Student: The target is the DUF5675 domain-containing protein from Flammeovirga aprica JL-4: MKKVIIVRLEDSGKQTIGHLSVFDGKEKLMEAKTLELPDKNNARSISCIPRGTYLCKPYSSKNYPNHYEVKNVPNRSHILFHEGNFNHNTEGCILMGKSFKDLNRDGELDVTSSVPTFEKFNGHLDRETFLLQII

The starting design is an 83-residue minibinder: QEARRRRKTVLDFKILLAKEAIEFQLAKDQGEKPKNSKEVEEKLSPLAKQLSPKQKKRIKRIIERFVKKIKNFRGDIFLKVLQ

Modelled complex:
């Protein structure tokens, strides 16, 4: 089973940034930077999800056809990995990009190149179930 | 420009620390011993010299979190780099 490890680096009160690595056994397949909401005690729509270990499964819907869902988040549903460069692109999902940059000059770091980074992530996970650990 | 440079230095340190924590976690999950981190310490030392005491204190909290979450994580090595 492939494993995704996210280490959260900073929580500004407006957002949380982190570092992501994807593994297949000992092999590191890719790295990325993450963007999530701030920690607001797992409150719907305004908080990142709690630290811990989760099973993630392929998810497909009309609006999110090639995505992954984080399963069994207490009192949350439809927590996905998806594309987005800015914290306002999410209501609790995990965004990713290539690097950190303040793209809109608001003093908060954003993630760059989210679409191609997410496409690479999708390719490596290959529609498989994987384990997510958030530290 | 100076503020941007300091923010990048802090962030670079945190990213390298995170990469080491991930390697420790992965080695534990595979039942293997983690590799020697001396090379990582050498990379971290120049960055640590550029950090303010306040920044070092914040990074120390991250290291303490890793010590709690990752059994046998060598937090002592990284705390020494911050001295």
């Amino acid at each position: 089973m492939k494993k995704v490890i996210i280490v959260r680096l900073e929580d500004s009160g407006k957002q949380t940034i982190g570092h992501l690595s994807v593994f297949d056994g000992k092999e590191k397949l890719m790295e990325a930077k993450t963007l999530e909401l701030p920690d607001k005690n797992n409150a719907r729509s305004i908080s990142c999800i709690p630290r811990g270990t989760y099973l993630c499964k392929p998810y497909s819907s009309k609006n999110y056809p090639n995505h992954y869902e984080v399963k069994n988040v207490p009192n949350r549903s439809h927590i996905l990995f998806h594309e987005g460069n800015f914290n306002h692109n999410t209501e609790g999902c995990i965004l990713m990009g290539k690097s950190f940059k303040d793209l809109n000059r608001d003093g908060e770091l954003d993630v760059t190149s989210s679409v191609p980074t997410f496409e690479k992530f999708n390719g490596h996970l290959d529609r498989e179930t994987f384990l997510l650990q958030i530290i | 420009q100076e503020a941007r440079r300091r923010r990048k230095t802090v962030l670079d340190f945190k990213i390298l620390l995170a990469k080491e924590a991930i390697e420790f976690q992965l080695a534990k999950d595979q039942g293997e011993k983690p590799k020697n981190s001396k090379e990582v310490e050498e990379k971290l030392s120049p960055l640590a010299k550029q950090l303010s005491p306040k920044q070092k204190k914040r990074i120390k909290r991250i290291i303490e979190r890793f010590v709690k979450k990752i059994k046998n994580f060598r937090g002592d090595i990284f705390l020494k780099v911050l001295q």

How does it sit?

Tutor: The structures and changes in binding are all predicted, not measured. The binder's first helix lies across the target's strands, with Ile22 against target Ile5, Val7, Ser21 and Phe23, and salt bridges around it. Further along the binder, Phe66 and Ile70 meet target Ile135.

Student: In the first round, does I15T gain or lose affinity?

Tutor: Neither; predicted affinity is conserved, so the start remains the running best. Ile15, on the first helix, rests against target Lys33 and Phe100. The smaller threonine only grazes target Leu9, His19 and Lys33, while binder Lys14 gains a hydrogen bond to that Leu9's backbone, perhaps compensating.

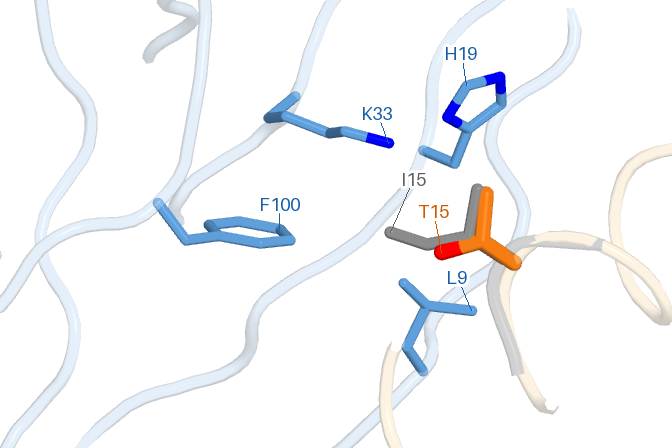
I15T, with the old side chain gray, the new one orange, and target Leu9, His19, Lys33 and Phe100 blue. These views use one predicted model apiece and draw its polar contacts as dashes; some don't hold up in repeat predictions, and the text doesn't count them.

Student: Is I70T harmful or helpful to the complex?

Tutor: Harmful, by prediction. Ile70 reaches target Ile135 from a loop, whereas threonine finds no lasting contact. Binder Lys14 also loses packing, and Gln25 a hydrogen bond. A hydrophobic partner probably suits that target isoleucine better.

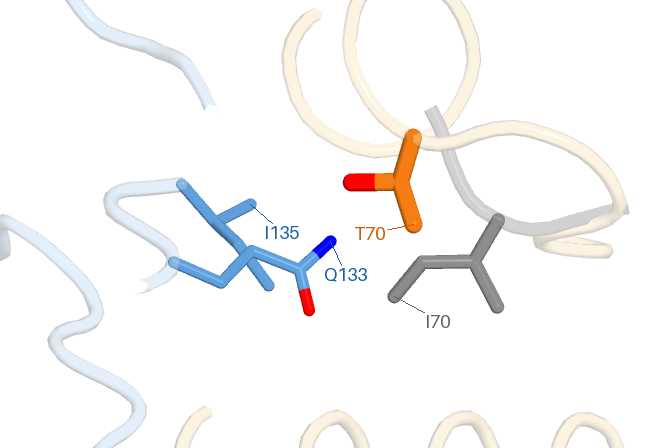
I70T with target Gln133 and Ile135.

Student: Is complex formation favoured or disfavoured by L11F with D29A?

Tutor: Disfavoured, as modelled. On the first helix, Leu11 touches target Phe100, while phenylalanine meets target Glu10, Ile17 and Leu109 instead. Alanine removes Asp29's salt bridge to target Lys3, and binder Lys14, Ile22 and Glu23 lose contacts too. Either swap could be responsible.

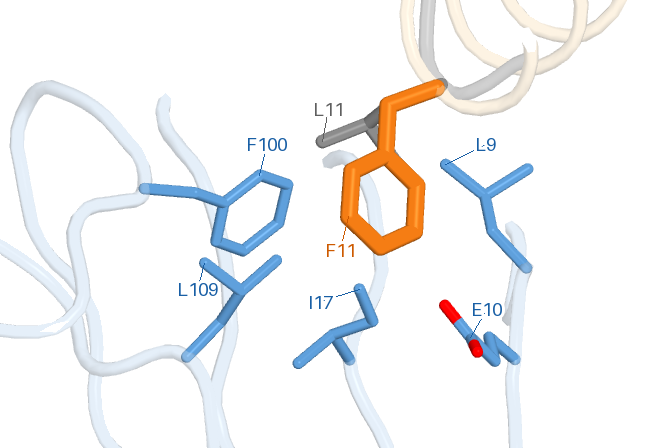
L11F with target Glu10, Ile17, Phe100 and Leu109.

Student: Does E23L raise or lower affinity?

Tutor: Neither; computed affinity holds, and the swap is not kept. Binder Glu23 pairs with target Lys28, while leucine has no stable partner. That salt bridge appears dispensable.

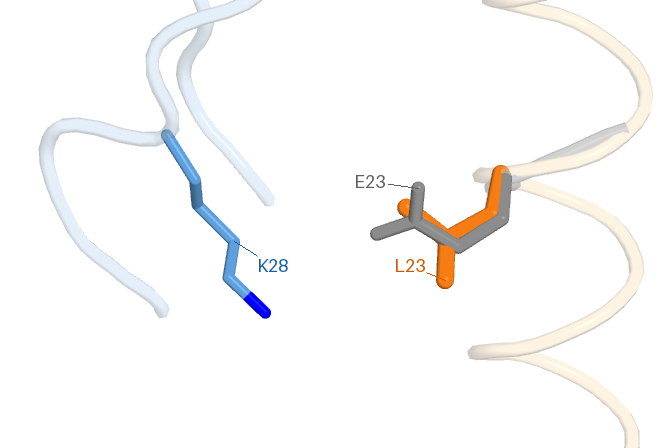
E23L with target Lys28.

Student: Do K14M and I22F together help or harm?

Tutor: They are predicted to do great harm. Binder Lys14 starts with a salt bridge to target Glu10, and Ile22 sits in the middle of the interface, but the variant cannot be placed reliably. Lost charge or an oversized ring might explain it; this round cannot separate them.

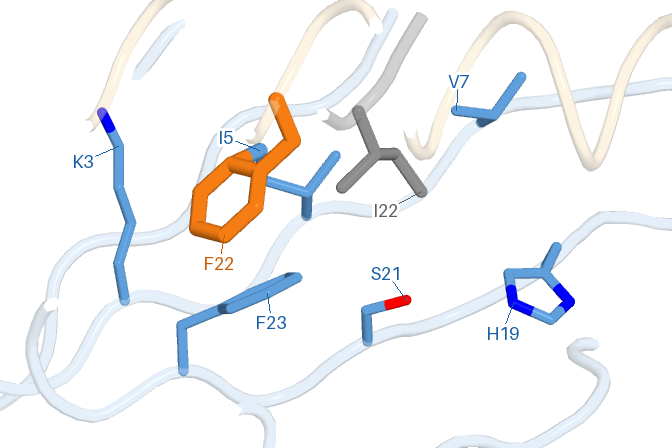
I22F with target Ile5, Val7, Ser21 and Phe23.

Student: Does R65Y favour or disfavour the complex?

Tutor: Neither; predicted formation is about the same, so arginine stays. Arg65, on the third helix, hydrogen-bonds to target Arg8's backbone but lies against the like-charged target Arg51. Tyrosine hydrogen-bonds to that Arg51 and touches target Ile135, plausibly an even trade.

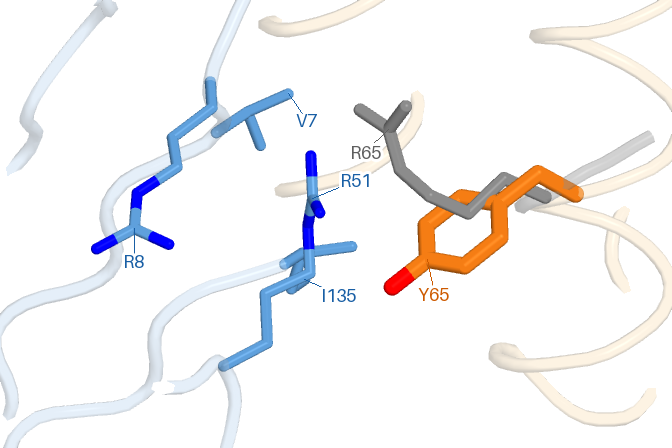
R65Y with target Arg8, Arg51 and Ile135.

Student: Does K14Y with A18L gain or lose affinity?

Tutor: It loses a great deal of predicted affinity, and no dependable binding arrangement emerges. Tyrosine removes the charge that pairs binder Lys14 with target Glu10, and leucine adds bulk where binder Ala18 meets target Val7. Crowding is plausible, but neither swap is isolated.

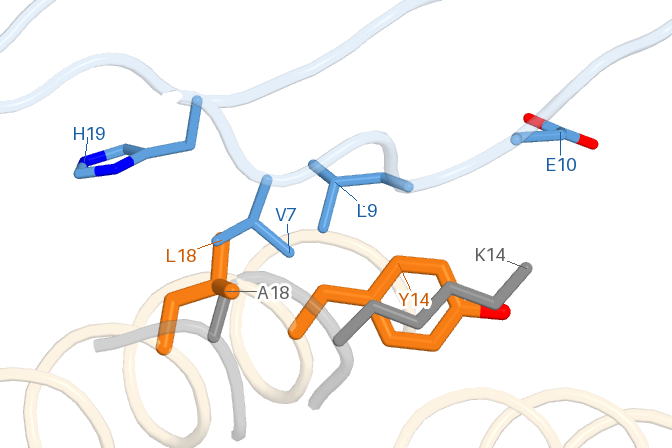
A18L and K14Y with target Val7, Leu9, Glu10 and His19.

Student: Is V10K harmful or helpful?

Tutor: Roughly neutral in the prediction, and not kept. Val10, on the first helix, has no regular partner; lysine forms a salt bridge with target Glu10. Binder Lys14 gains a hydrogen bond, but Gln25 lets go of target Gln133, possibly cancelling the gains.

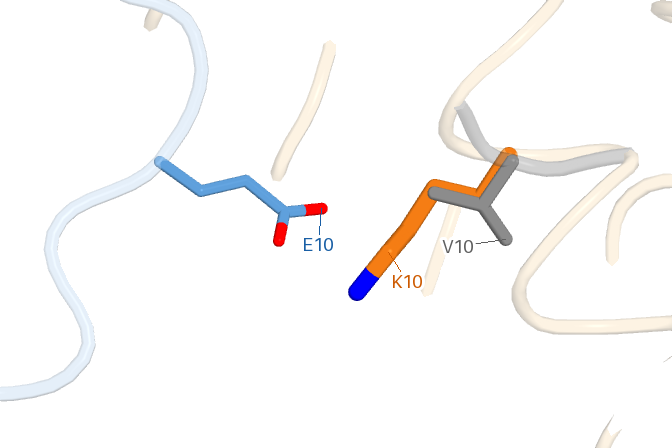
V10K with target Glu10.

Student: Is binding favoured or disfavoured by D29Y with R65E?

Tutor: It is computed to be disfavoured. Asp29's bridge to target Lys3 goes, as do Arg65's contacts with target Arg8 and Arg51. Although glutamate might seem suited to a nearby arginine, neither new side chain settles against the target. The blame cannot be divided.

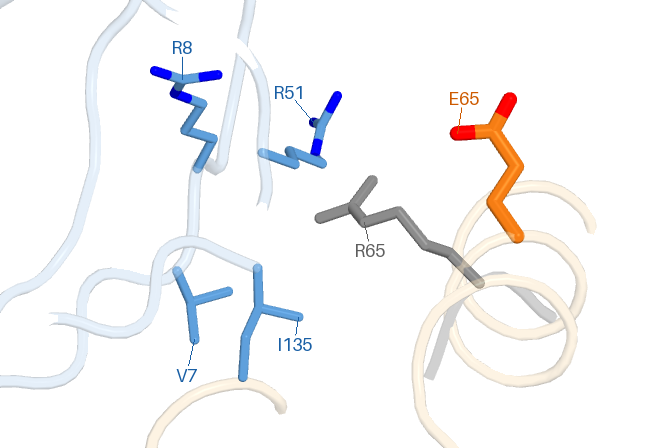
R65E with target Arg8, Arg51 and Ile135.

Student: Does I22W strengthen or weaken binding?

Tutor: Predicted binding is far weaker. Ile22 fits against target Ile5, Val7, Ser21 and Phe23; with tryptophan, the binder has no convincing placement. The large ring probably keeps the helix from lying against the strands.

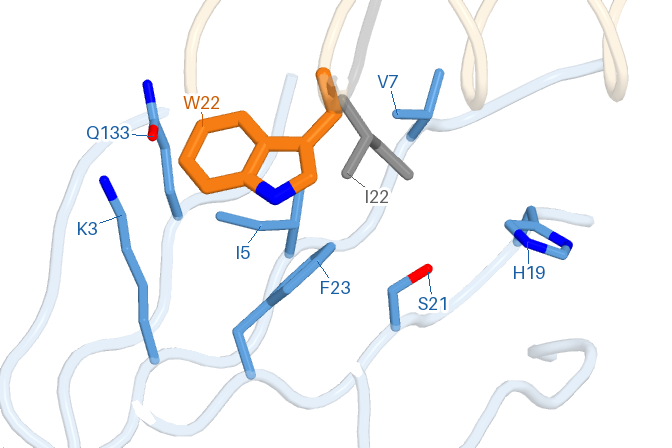
I22W with target Ile5, Val7, Ser21 and Phe23.

Student: Is L26H harmful or helpful?

Tutor: Helpful, by prediction, and it becomes the running best. Leu26, on the first helix, touches target Phe23. Histidine keeps that contact, reaches target Lys26 and hydrogen-bonds to target Gly25's backbone. Binder Ile22, Gln25 and Gln30 gain packing too. A ring with polar atoms seems suited to this junction of strand and loop.

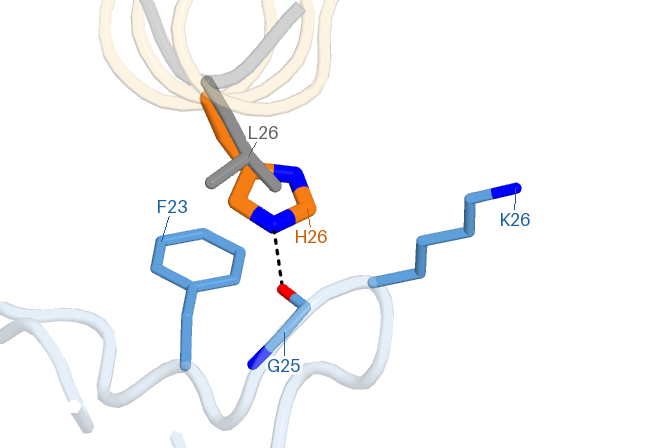
L26H with target Phe23, Gly25 and Lys26.

Student: With His26 carried forward, does Q25L favour or disfavour the complex?

Tutor: Neither, as modelled, so glutamine stays. Binder Gln25 touches target Ile5 and hydrogen-bonds to target Gln133; leucine keeps only the Ile5 contact. A new salt bridge from binder Arg7 to target Glu10 may offset losses here and at binder Ile22 and Arg65.

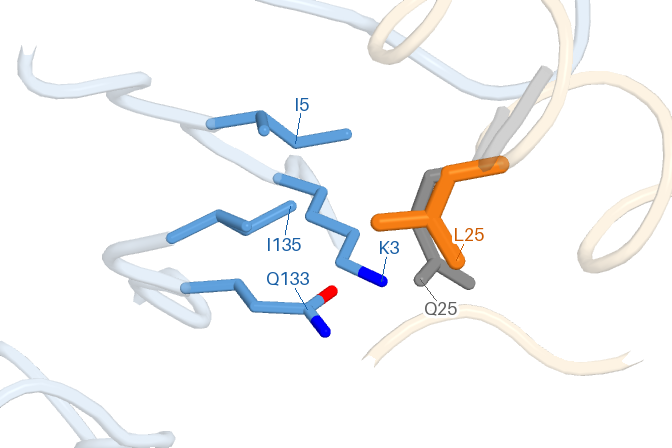
Q25L with target Ile5 and Gln133.

Student: Does I15L gain or lose affinity?

Tutor: It gains predicted affinity and joins His26 in the running best. Leucine keeps isoleucine's contact with target Lys33 and exchanges target Phe100 for Leu9 and His19. Binder Ala18 now meets target Leu9 too. The two side chains are equal in size, so shape may be what matters.

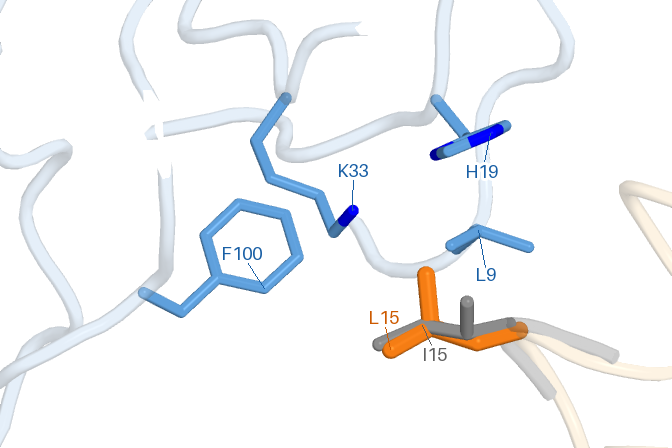
I15L with target Leu9, His19, Lys33 and Phe100.

Student: Do A18G and K19R together help or harm?

Tutor: They are predicted to help, and both enter the running best. Binder Ala18 rests on target Val7 and Leu9, which glycine only brushes. Binder Lys19 by now touches just target His19; arginine keeps that and makes a salt bridge with target Glu31, as lysine does in the starting design, despite nearing the positive target Lys33. Arginine's reach or glycine's smallness could contribute, but neither earns separate credit.

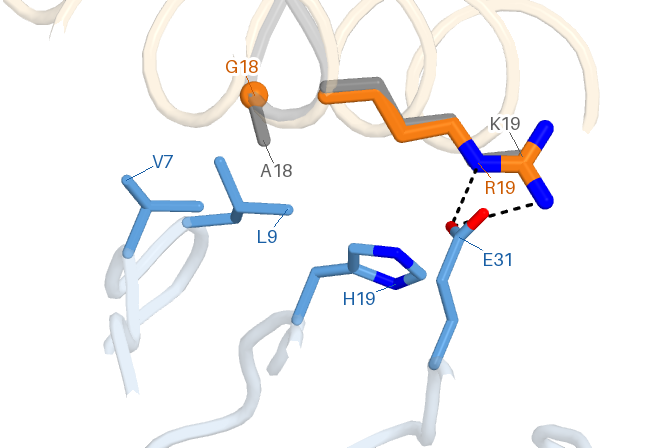
K19R and A18G with target Val7, Leu9, His19 and Glu31.

Student: Is complex formation favoured or disfavoured by V10F?

Tutor: Neither; it is expected to be about the same, and valine stays. Binder Val10 skims target Glu10, and phenylalanine holds no contact, though packing shifts elsewhere. This position seems peripheral.

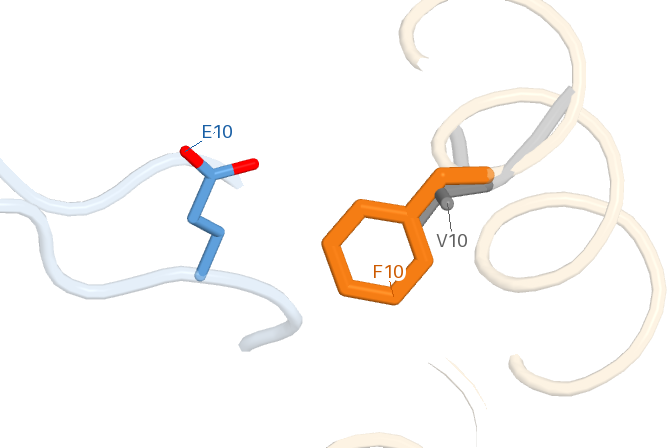
V10F with target Glu10.

Student: Does L15T raise or lower affinity?

Tutor: Neither; predicted affinity is conserved, and leucine stays. Leu15's packing against target Leu9, His19 and Lys33 dwindles to light touches, while binder Arg19 shifts from target His19 towards Glu31. Threonine thus matches isoleucine earlier and leucine here, although leucine beats isoleucine. The neighbours have changed, but the contacts don't fully explain it.

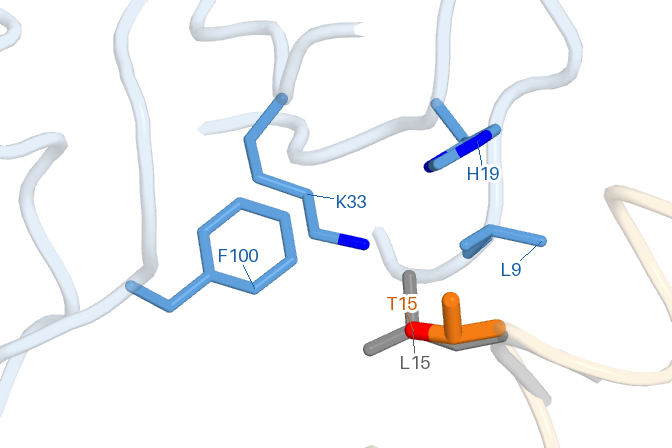
L15T with target Leu9, His19, Lys33 and Phe100.

Student: Is I22A with I59V harmful or helpful?

Tutor: Harmful, as computed. Binder Ile22 spans target Ile5, Val7, His19, Ser21 and Phe23, of which alanine reaches only Ile5. Position 59, on the third helix, has no lasting target contact either way. Lost packing is the likelier cause, though I59V could affect the binder's own fold.

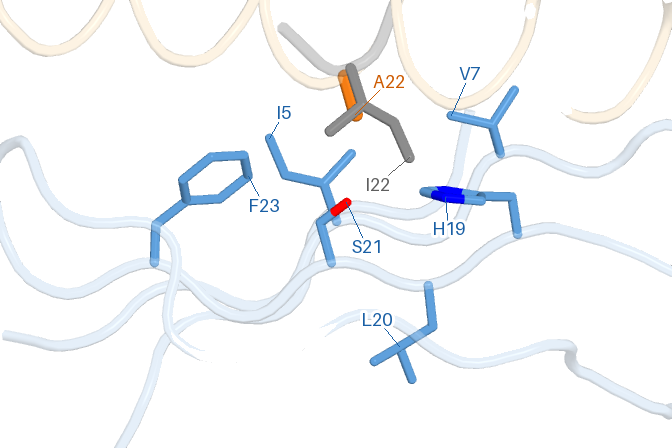
I22A with target Ile5, Val7, His19, Ser21 and Phe23.

Student: Which design is best overall?

Tutor: The one carrying I15L, A18G, K19R and L26H: QEARRRRKTVLDFKLLLGREAIEFQHAKDQGEKPKNSKEVEEKLSPLAKQLSPKQKKRIKRIIERFVKKIKNFRGDIFLKVLQ

It is predicted to bind far better than the start, with a confidently modelled interface.

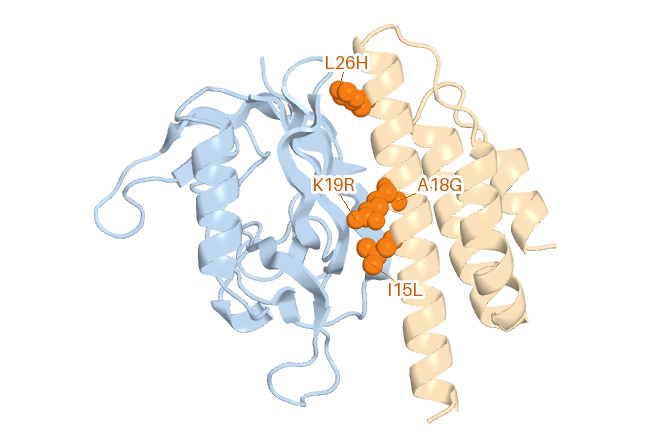
The final complex, with the target pale blue, the binder pale orange and side chains that differ from the start as orange spheres.

Student: What does this target want from a binder?

Tutor: The predictions favour a helix lying close along the target's strands, centred on a medium-sized hydrophobic side chain, Ile22. They favour histidine at binder position 26, where it can both pack and hydrogen-bond to the target's loop, and hydrophobic Ile70 against target Ile135. Leucine suits binder position 15, though threonine is tolerated, and Gly18 with Arg19 is favoured as a pair.

Binder Lys14 and Asp29 supply charges opposite to target Glu10 and Lys3. They seem worth keeping, although they are only ever changed alongside other swaps. Binder positions 10, 23 and 25 tolerate the swaps tried, and 65 accepts tyrosine.

The predictions argue against tryptophan at 22 and threonine at 70. Less certainly, since the evidence comes from paired swaps, they discourage phenylalanine or alanine at 22, added bulk at 11 or 18, and glutamate at 65.